Shaping a Minibinder Against an Actinomycete Carrier Domain

The surface this binder covers is mostly helical, with a patch of leucine, isoleucine, valine and methionine side chains bordered by polar and charged residues, many of them acidic. It belongs to a carrier domain-containing protein from Actinomycetes, and the sequence shown may be just one domain of that protein.

Target sequence: MSDVLEQKIDGILKEVAELPESFEILGEQNLRSDLGIDSLSMIDLVMHVENKLDINIDEESVGNFATVADLQRHVRELVANPVS

The binder has 64 residues and meets the target with two helices and the loop between them.

Starting binder sequence: SPVRLSEAEKERVAREVGRQFERRSREYLKRHGKPKRPALFELLFRRGVRQTIEDAEAALAAAQ

Here is the predicted structure of the unmutated complex.
């Protein structure tokens, strides 16, 4: 089952990718090839996630995001263990 | 040899991607009020240029 954090991230993904609310976000989906989130849209995605969740995602981590699960896992780690 | 863009074509791609990134950066700051993130924008700009070039080269190869 999705948790509240995943539901927030999935909502932001649909908004940035201009996908309908009925679209099912799955962890194995590739951000670029499956959701159409290219490098320009990745800016919007990162900033929306940081703003909505009040976290800071460093650029090294962004470089490693390939799938929805990569993003979800990193965000969950940041929320659970915030860095100064 | 693989299909490759010329240096002039790559420069044109970099200029176009750069204009799109500048627009996105300006709209993001207006919308969210956060400070600029130059390291993040630079990483994503370079990645966007690389991806655009790769896509163009793949399209040329498919047209062969």

All structures and binding effects described here are computed, and none is measured. Each variant makes one mutation in the template, meaning the best design so far, and is compared with it.

Variant 1. Binder Arg47, in the second helix, only brushes target Ser39, Val62, Gly63 and Phe65. Should lysine in place of Arg47 be avoided?

Prediction: No, it boosts modelled binding, and Lys47 joins the template. Lysine keeps the positive charge and lightly touches target Ser39 and Gly63. Its slimmer tip may fit more easily, but such faint contacts do not explain the gain.

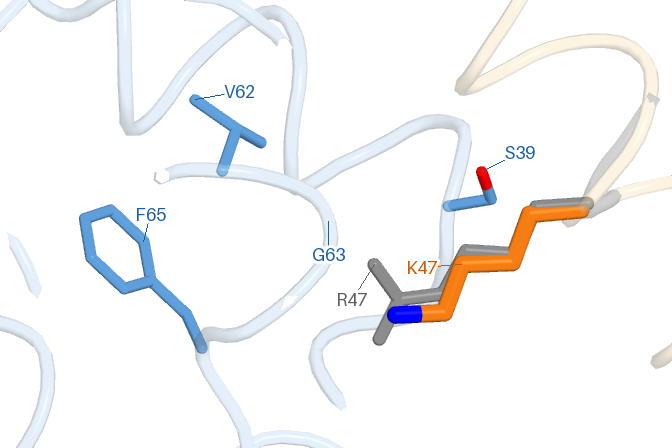
Lysine (orange) in place of binder Arg47 (gray), with target Ser39, Val62, Gly63 and Phe65 in blue. Throughout, dashed lines are the polar contacts of just the one model drawn; the discussion ignores those that don't recur across predictions.

Variant 2. Binder Leu44, in the second helix, rests against target Met42, Ile43 and Val62 and has a backbone hydrogen bond to Ser39. How does arginine in place of Leu44 look for binding?

Prediction: Poor; computed binding deteriorates, and the template keeps leucine. No reliable bound arrangement emerges, probably because a charged group is costly to bury among these nonpolar side chains.

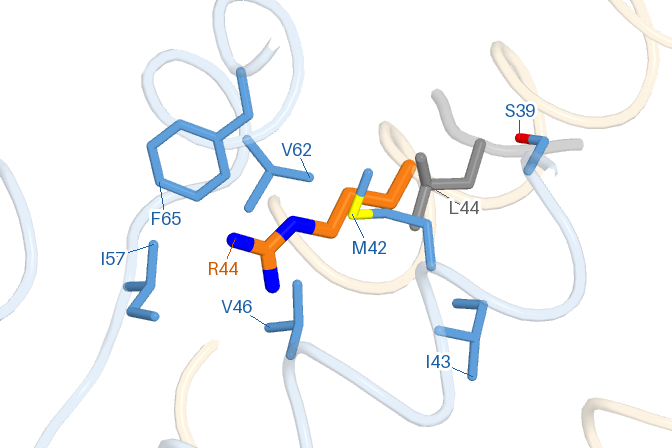
Arginine in place of binder Leu44, overlaid on the template's pose, with target residues including Met42, Ile43 and Val62.

Variant 3. Binder Leu29, in the first helix, has no lasting contact with the target. Does lysine in place of Leu29 reduce the binder's hold?

Prediction: No, the expected hold is about the same, and the template is unchanged. Lysine makes no lasting contact either, which may be why such different side chains serve equally well.

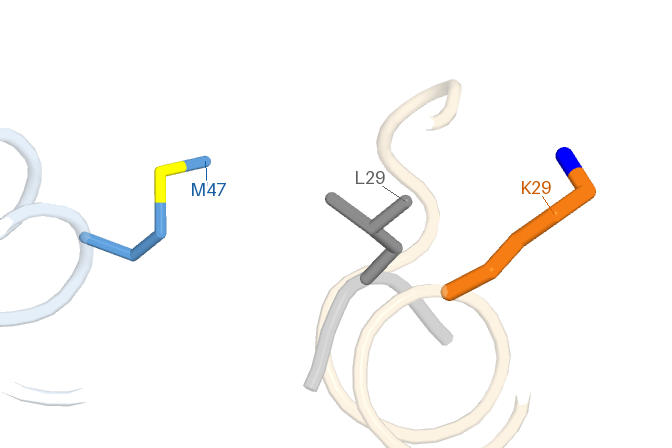
Lysine in place of binder Leu29, with target Met47.

Variant 4. Binder Ala39, early in the second helix, lies against target Glu59. Is asparagine in place of Ala39 positive, negative or null for affinity?

Prediction: Negative for computed affinity, most likely, so alanine stays. The variant cannot be placed on the target with confidence. Asparagine is larger and less favorable in a helix, so crowding or a less stable helix could be responsible.

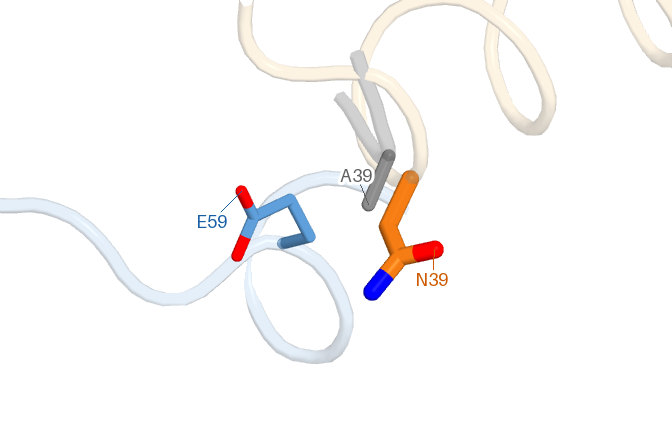
Asparagine in place of binder Ala39, with target Glu59.

Variant 5. Binder Lys36 sits in the loop without consistently touching the target. Is valine in place of Lys36 bad news for binding?

Prediction: No, good news: predicted binding rises, and Val36 enters the template. Valine meets target Ile43. Binder Leu40 also gains contact with target Val46 and Met47, and binder Leu43 with target Val62, although binder Arg37 loses a hydrogen bond to target Asn56 and binder Phe41 leaves target Ile43. A compact nonpolar residue seems to help the loop and neighboring helix settle onto the hydrophobic patch.

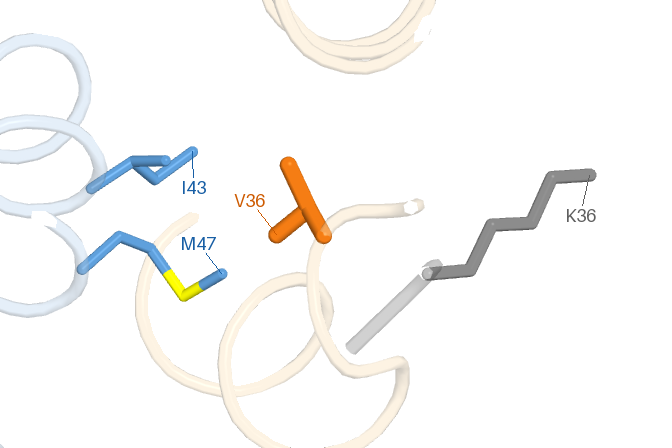
Valine in place of binder Lys36, with the earlier binder overlaid on the new pose beside target Ile43 and Met47.

Variant 6. Binder Leu40, in the second helix, now touches target Val46, Met47, Glu59 and Val62. Should glycine in place of Leu40 be avoided?

Prediction: Yes, modelled binding drops sharply, and leucine is retained. There is no dependable bound structure to inspect. Glycine removes the whole side chain and makes the backbone more flexible, probably costing both a hydrophobic anchor and helix stability.

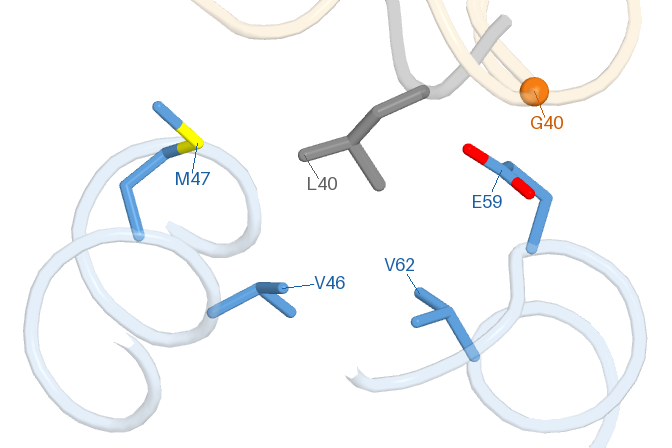
Glycine in place of binder Leu40, overlaid on the template's pose, with target Val46, Met47, Glu59 and Val62.

Variant 7. Binder Gly48, in the second helix, makes a backbone hydrogen bond to target Ser39. How does leucine in place of Gly48 look for binding?

Prediction: Very poor; predicted binding deteriorates greatly, so glycine stays. How this variant would sit on the target is uncertain. Leucine usually suits a helix better than glycine does, but here the backbone appears to pass too close to target Ser39 to accommodate it.

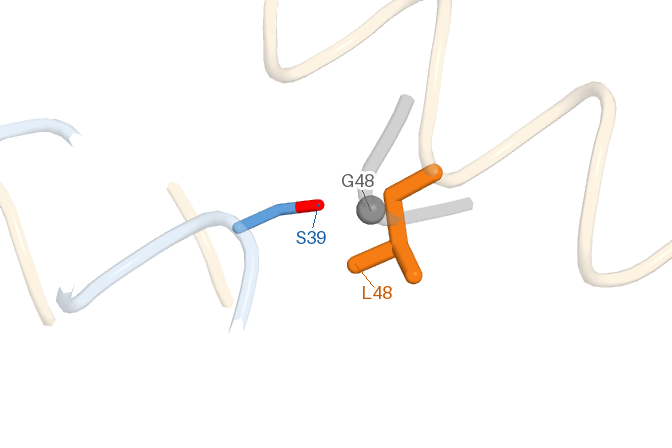
Leucine in place of binder Gly48, with target Ser39.

Variant 8. Binder Phe21, in the first helix, covers target Ser39, Leu40 and Ile43. Does methionine in place of Phe21 loosen the binder's hold?

Prediction: Yes, the computed hold is reduced, and Phe21 remains. Methionine reaches only target Leu40, and a new hydrogen bond from binder Tyr28 to the backbone of target Met47 does not make up the difference. The narrow, flexible chain probably covers this surface less well than a ring.

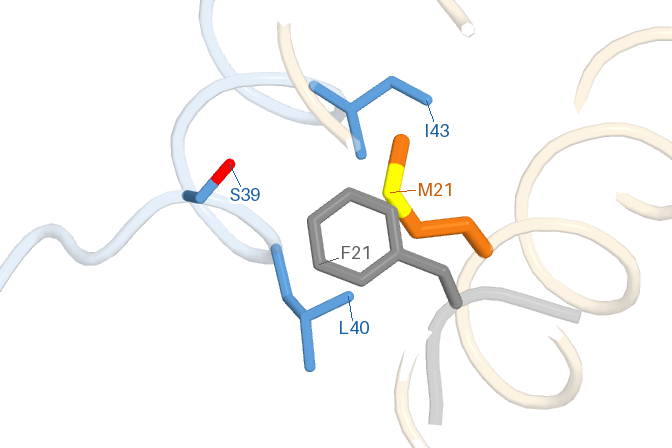
Methionine in place of binder Phe21, with target Ser39, Leu40 and Ile43.

Variant 9. Binder Gly48 meets target Ser39 through a backbone hydrogen bond. Does threonine in place of Gly48 rate as positive, negative or null for affinity?

Prediction: Strongly negative for predicted affinity, so the template keeps glycine. Threonine touches and hydrogen-bonds to target Ser39, and binder Gln51 gains a hydrogen bond to target Arg32, but binder Leu43 loses target Val62. Together with the leucine result, this suggests that added bulk disturbs the seating of the helix, even when it brings hydrogen bonds.

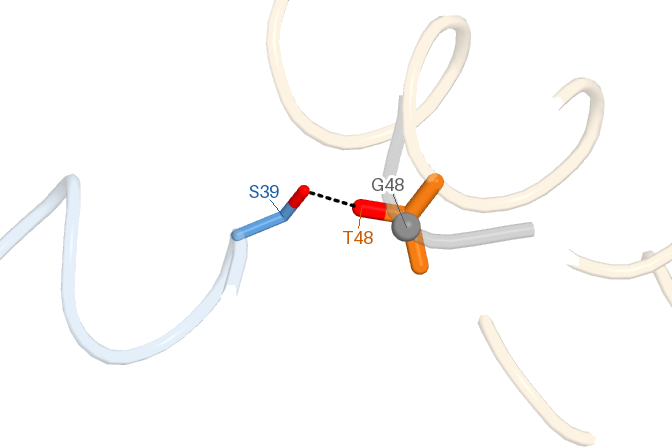
Threonine in place of binder Gly48, with target Ser39.

Variant 10. The side chain of binder Leu44 nestles among target Met42, Ile43 and Val62. Is phenylalanine in place of Leu44 bad news for binding?

Prediction: Yes, modelled binding suffers, and leucine stays. The ring touches the same residues and target Ser39, but the backbone hydrogen bond to that serine disappears. Binder Leu43 loses target Val62, while binder Arg37 regains its hydrogen bond to target Asn56. The ring may be too bulky to let the helix sit as before.

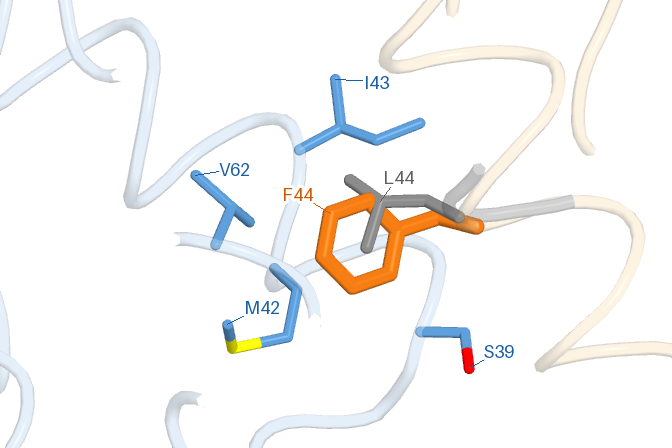
Phenylalanine in place of binder Leu44, with target Ser39, Met42, Ile43 and Val62.

Variant 11. Binder Pro35, in the loop, just grazes target Met47. Should methionine in place of Pro35 be avoided?

Prediction: Not necessarily; it is about neutral for computed binding, and the template stays as it is. Methionine also only grazes target Met47, suggesting that a longer nonpolar chain adds little unless it settles against the target.

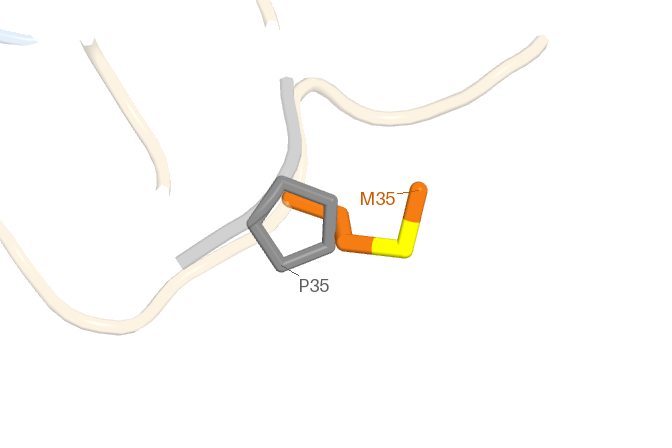
Methionine in place of binder Pro35, with no target residue near enough to be drawn.

Variant 12. Binder Asp55, in the second helix, forms a salt bridge with target Arg32. How does glutamate in place of Asp55 look for binding?

Prediction: Poor; binding is expected to weaken, so aspartate is kept. Glutamate forms the same salt bridge, leaving the loss unexplained by the contacts. Its longer, more flexible chain may cost more to hold in position.

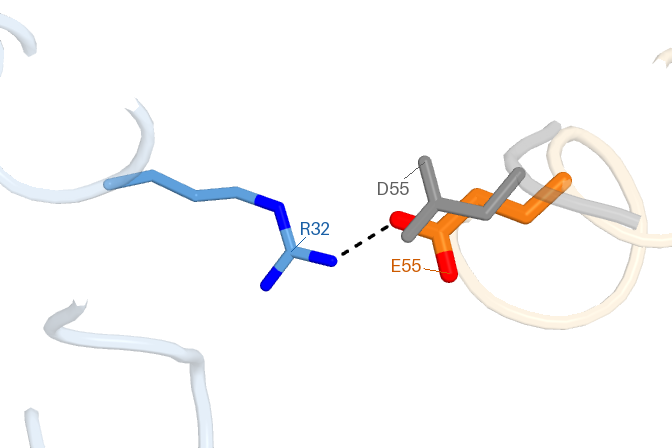
Glutamate in place of binder Asp55, with target Arg32.

Variant 13. The ring of binder Phe21 spans target Ser39, Leu40 and Ile43. Does leucine in place of Phe21 reduce how well the binder holds on?

Prediction: Yes, the predicted hold is weaker, and phenylalanine stays. Leucine keeps target Leu40 and Ile43 but misses Ser39, while target Met47 gains contact with binder Val36 and loses it with binder Leu40. As with methionine, being nonpolar seems insufficient without the breadth of the ring.

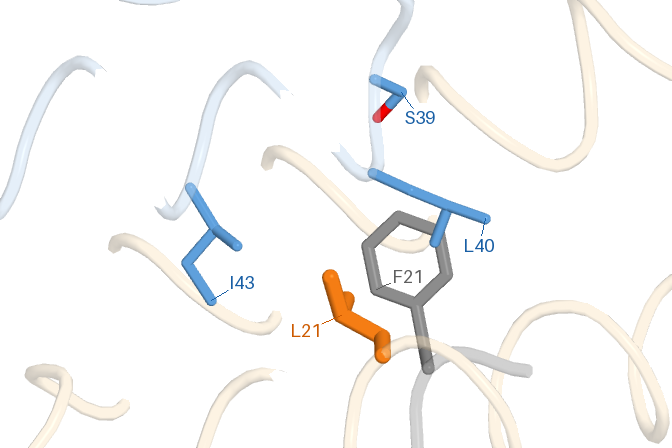
Leucine in place of binder Phe21, with target Ser39, Leu40 and Ile43.

Variant 14. Binder Tyr28, in the first helix, leans on target Met47. Is leucine in place of Tyr28 positive, negative or null for affinity?

Prediction: Positive for modelled affinity, most likely, and Leu28 is carried forward. Leucine fits against target Ile43, Asp44 and Met47. Binder His32 now touches target Met47 and His48 and hydrogen-bonds to Asn51, although binder Leu40 loses target Met47. The smaller side chain may let this end of the helix draw closer.

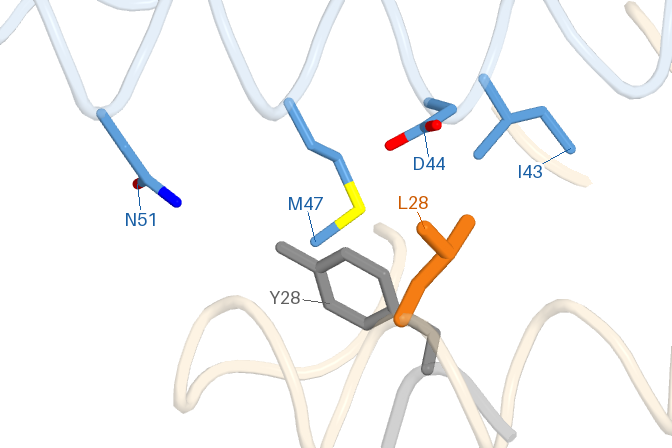
Leucine in place of binder Tyr28, with target Ile43, Asp44, Met47 and Asn51.

Variant 15. Binder Val36, in the loop, now rests on target Ile43 and Met47. Is phenylalanine in place of Val36 bad news for binding?

Prediction: Yes, computed binding suffers, so valine remains. Phenylalanine finds no stable contact. Binder Lys34 gains a salt bridge with target Glu50 and binder Phe41 meets target Ile43, but binder His32 loses its hydrogen bond to target Asn51, and binder Leu40 and Leu43 lose target Val46 and Glu59, respectively. The ring probably cannot fit where valine does, and its neighbors shift.

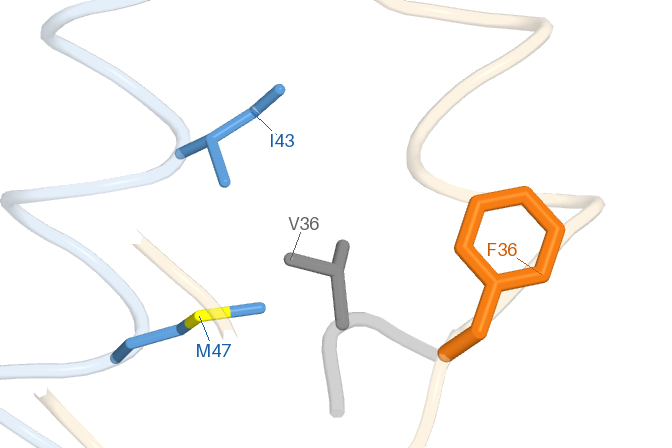
Phenylalanine in place of binder Val36, with target Ile43 and Met47.

Variant 16. Binder Leu44 still lies against target Met42, Ile43 and Val62. Should isoleucine in place of Leu44 be avoided?

Prediction: Yes, predicted binding drops steeply, and the template keeps leucine. Isoleucine touches target Ser39 and Ile43 but misses Met42 and Val62; elsewhere, binder Arg31 meets target Asp44. Isoleucine matches leucine in size but branches nearer the backbone. Alongside the arginine and phenylalanine results, this suggests the site selects for shape as well as nonpolar character.

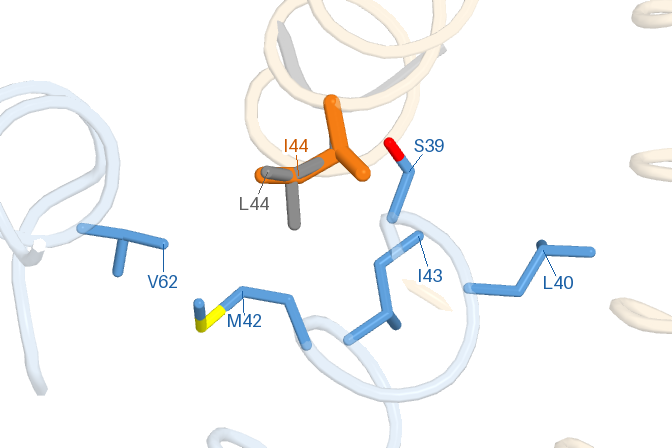
Isoleucine in place of binder Leu44, with target Ser39, Leu40, Met42, Ile43 and Val62.

Variant 17. Binder Gln20, in the first helix, makes only glancing contact with target Leu40. How does glutamate in place of Gln20 look for binding?

Prediction: Poor; modelled binding declines, and glutamine stays. Glutamate lies more fully against target Leu40, but binder Leu28 loses target Met47. An added negative charge may be unwelcome near this acidic surface, though the contacts do not establish that.

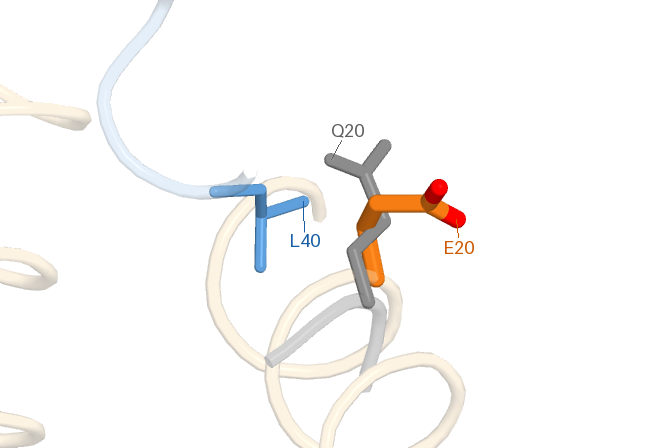
Glutamate in place of binder Gln20, with target Leu40.

Variant 18. Binder His32, late in the first helix, touches target Met47, His48 and Asn51 and hydrogen-bonds to Asp44 and Asn51. Does phenylalanine in place of His32 reduce the binder's hold?

Prediction: No, the expected hold becomes firmer, and Phe32 joins the template. It lies against target Met47, His48 and Asn51 without histidine's hydrogen bonds, and binder Lys34 also loses its hydrogen bond to target Asn51. Burying a larger, less polar ring may be worth more than bonds that must compete with water.

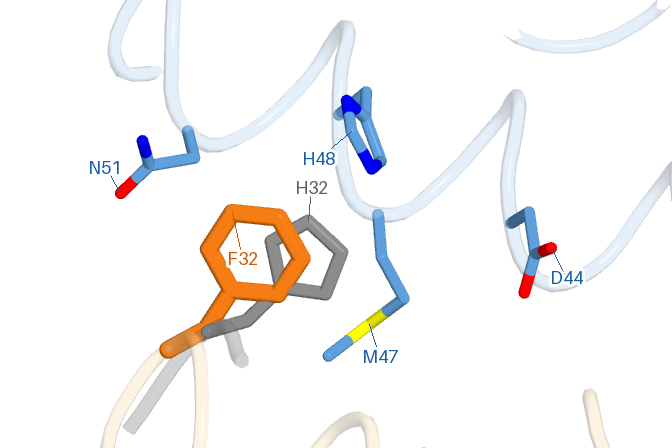
Phenylalanine in place of binder His32, with target Asp44, Met47, His48 and Asn51.

Variant 19. Binder Phe32 sits against target Met47, His48 and Asn51. Does tyrosine in place of Phe32 rate as positive, negative or null for affinity?

Prediction: Null for computed affinity, most likely, so phenylalanine stays. Tyrosine keeps the same partners, while binder Arg31 loses a hydrogen bond to target His48. The shared ring seems to do the work, with no net benefit from the hydroxyl.

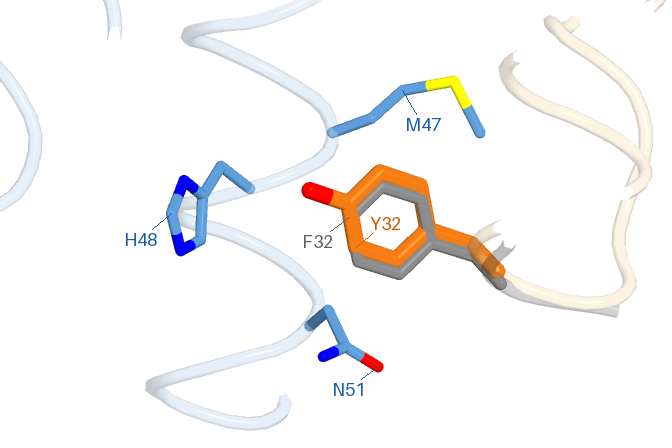
Tyrosine in place of binder Phe32, with target Met47, His48 and Asn51.

The best design overall is variant 18, which carries Leu28, Phe32, Val36 and Lys47. It is predicted to bind far better than the starting binder, and its interface is modelled with confidence.

Final binder sequence: SPVRLSEAEKERVAREVGRQFERRSRELLKRFGKPVRPALFELLFRKGVRQTIEDAEAALAAAQ

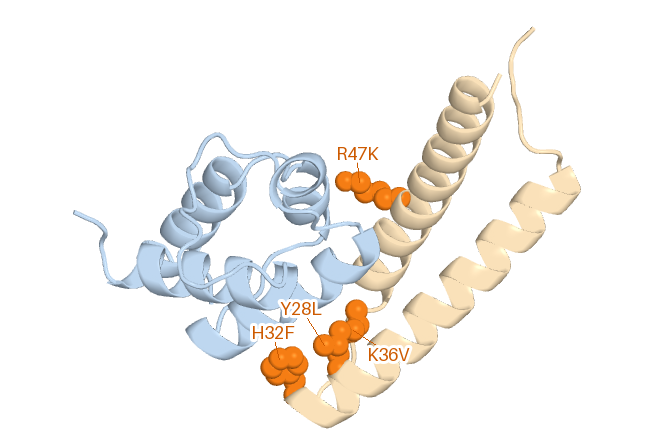
The final complex, with the target pale blue, the binder pale orange and the side chains that differ from the start as orange spheres.

Against this target, the predictions favor closely fitted nonpolar side chains over target Leu40, Met42, Ile43, Val46, Met47 and Val62. The binder's second helix does best with leucines at 40 and 44, a small alanine at 39, and glycine at 48 beside target Ser39. Its first helix favors phenylalanine at 21, leucine at 28 and phenylalanine or tyrosine at 32, and its loop a compact valine at 36. Lysine is preferred to arginine at binder position 47, while 29 and 35 tolerate the mutations tried.

Around that core, binder Arg24, Arg31 and Arg37 form modelled salt bridges with target Asp44, Glu15 and Glu50, respectively, though no variant tests their worth. Binder Asp55 pairs with target Arg32 and is favored over glutamate. In the binder, the predictions argue against adding bulk at 39 or 48, stripping the side chain from 40, giving up the ring at 21, placing a large ring at 36 or an acid at 20, and changing the charge, size or branching of Leu44.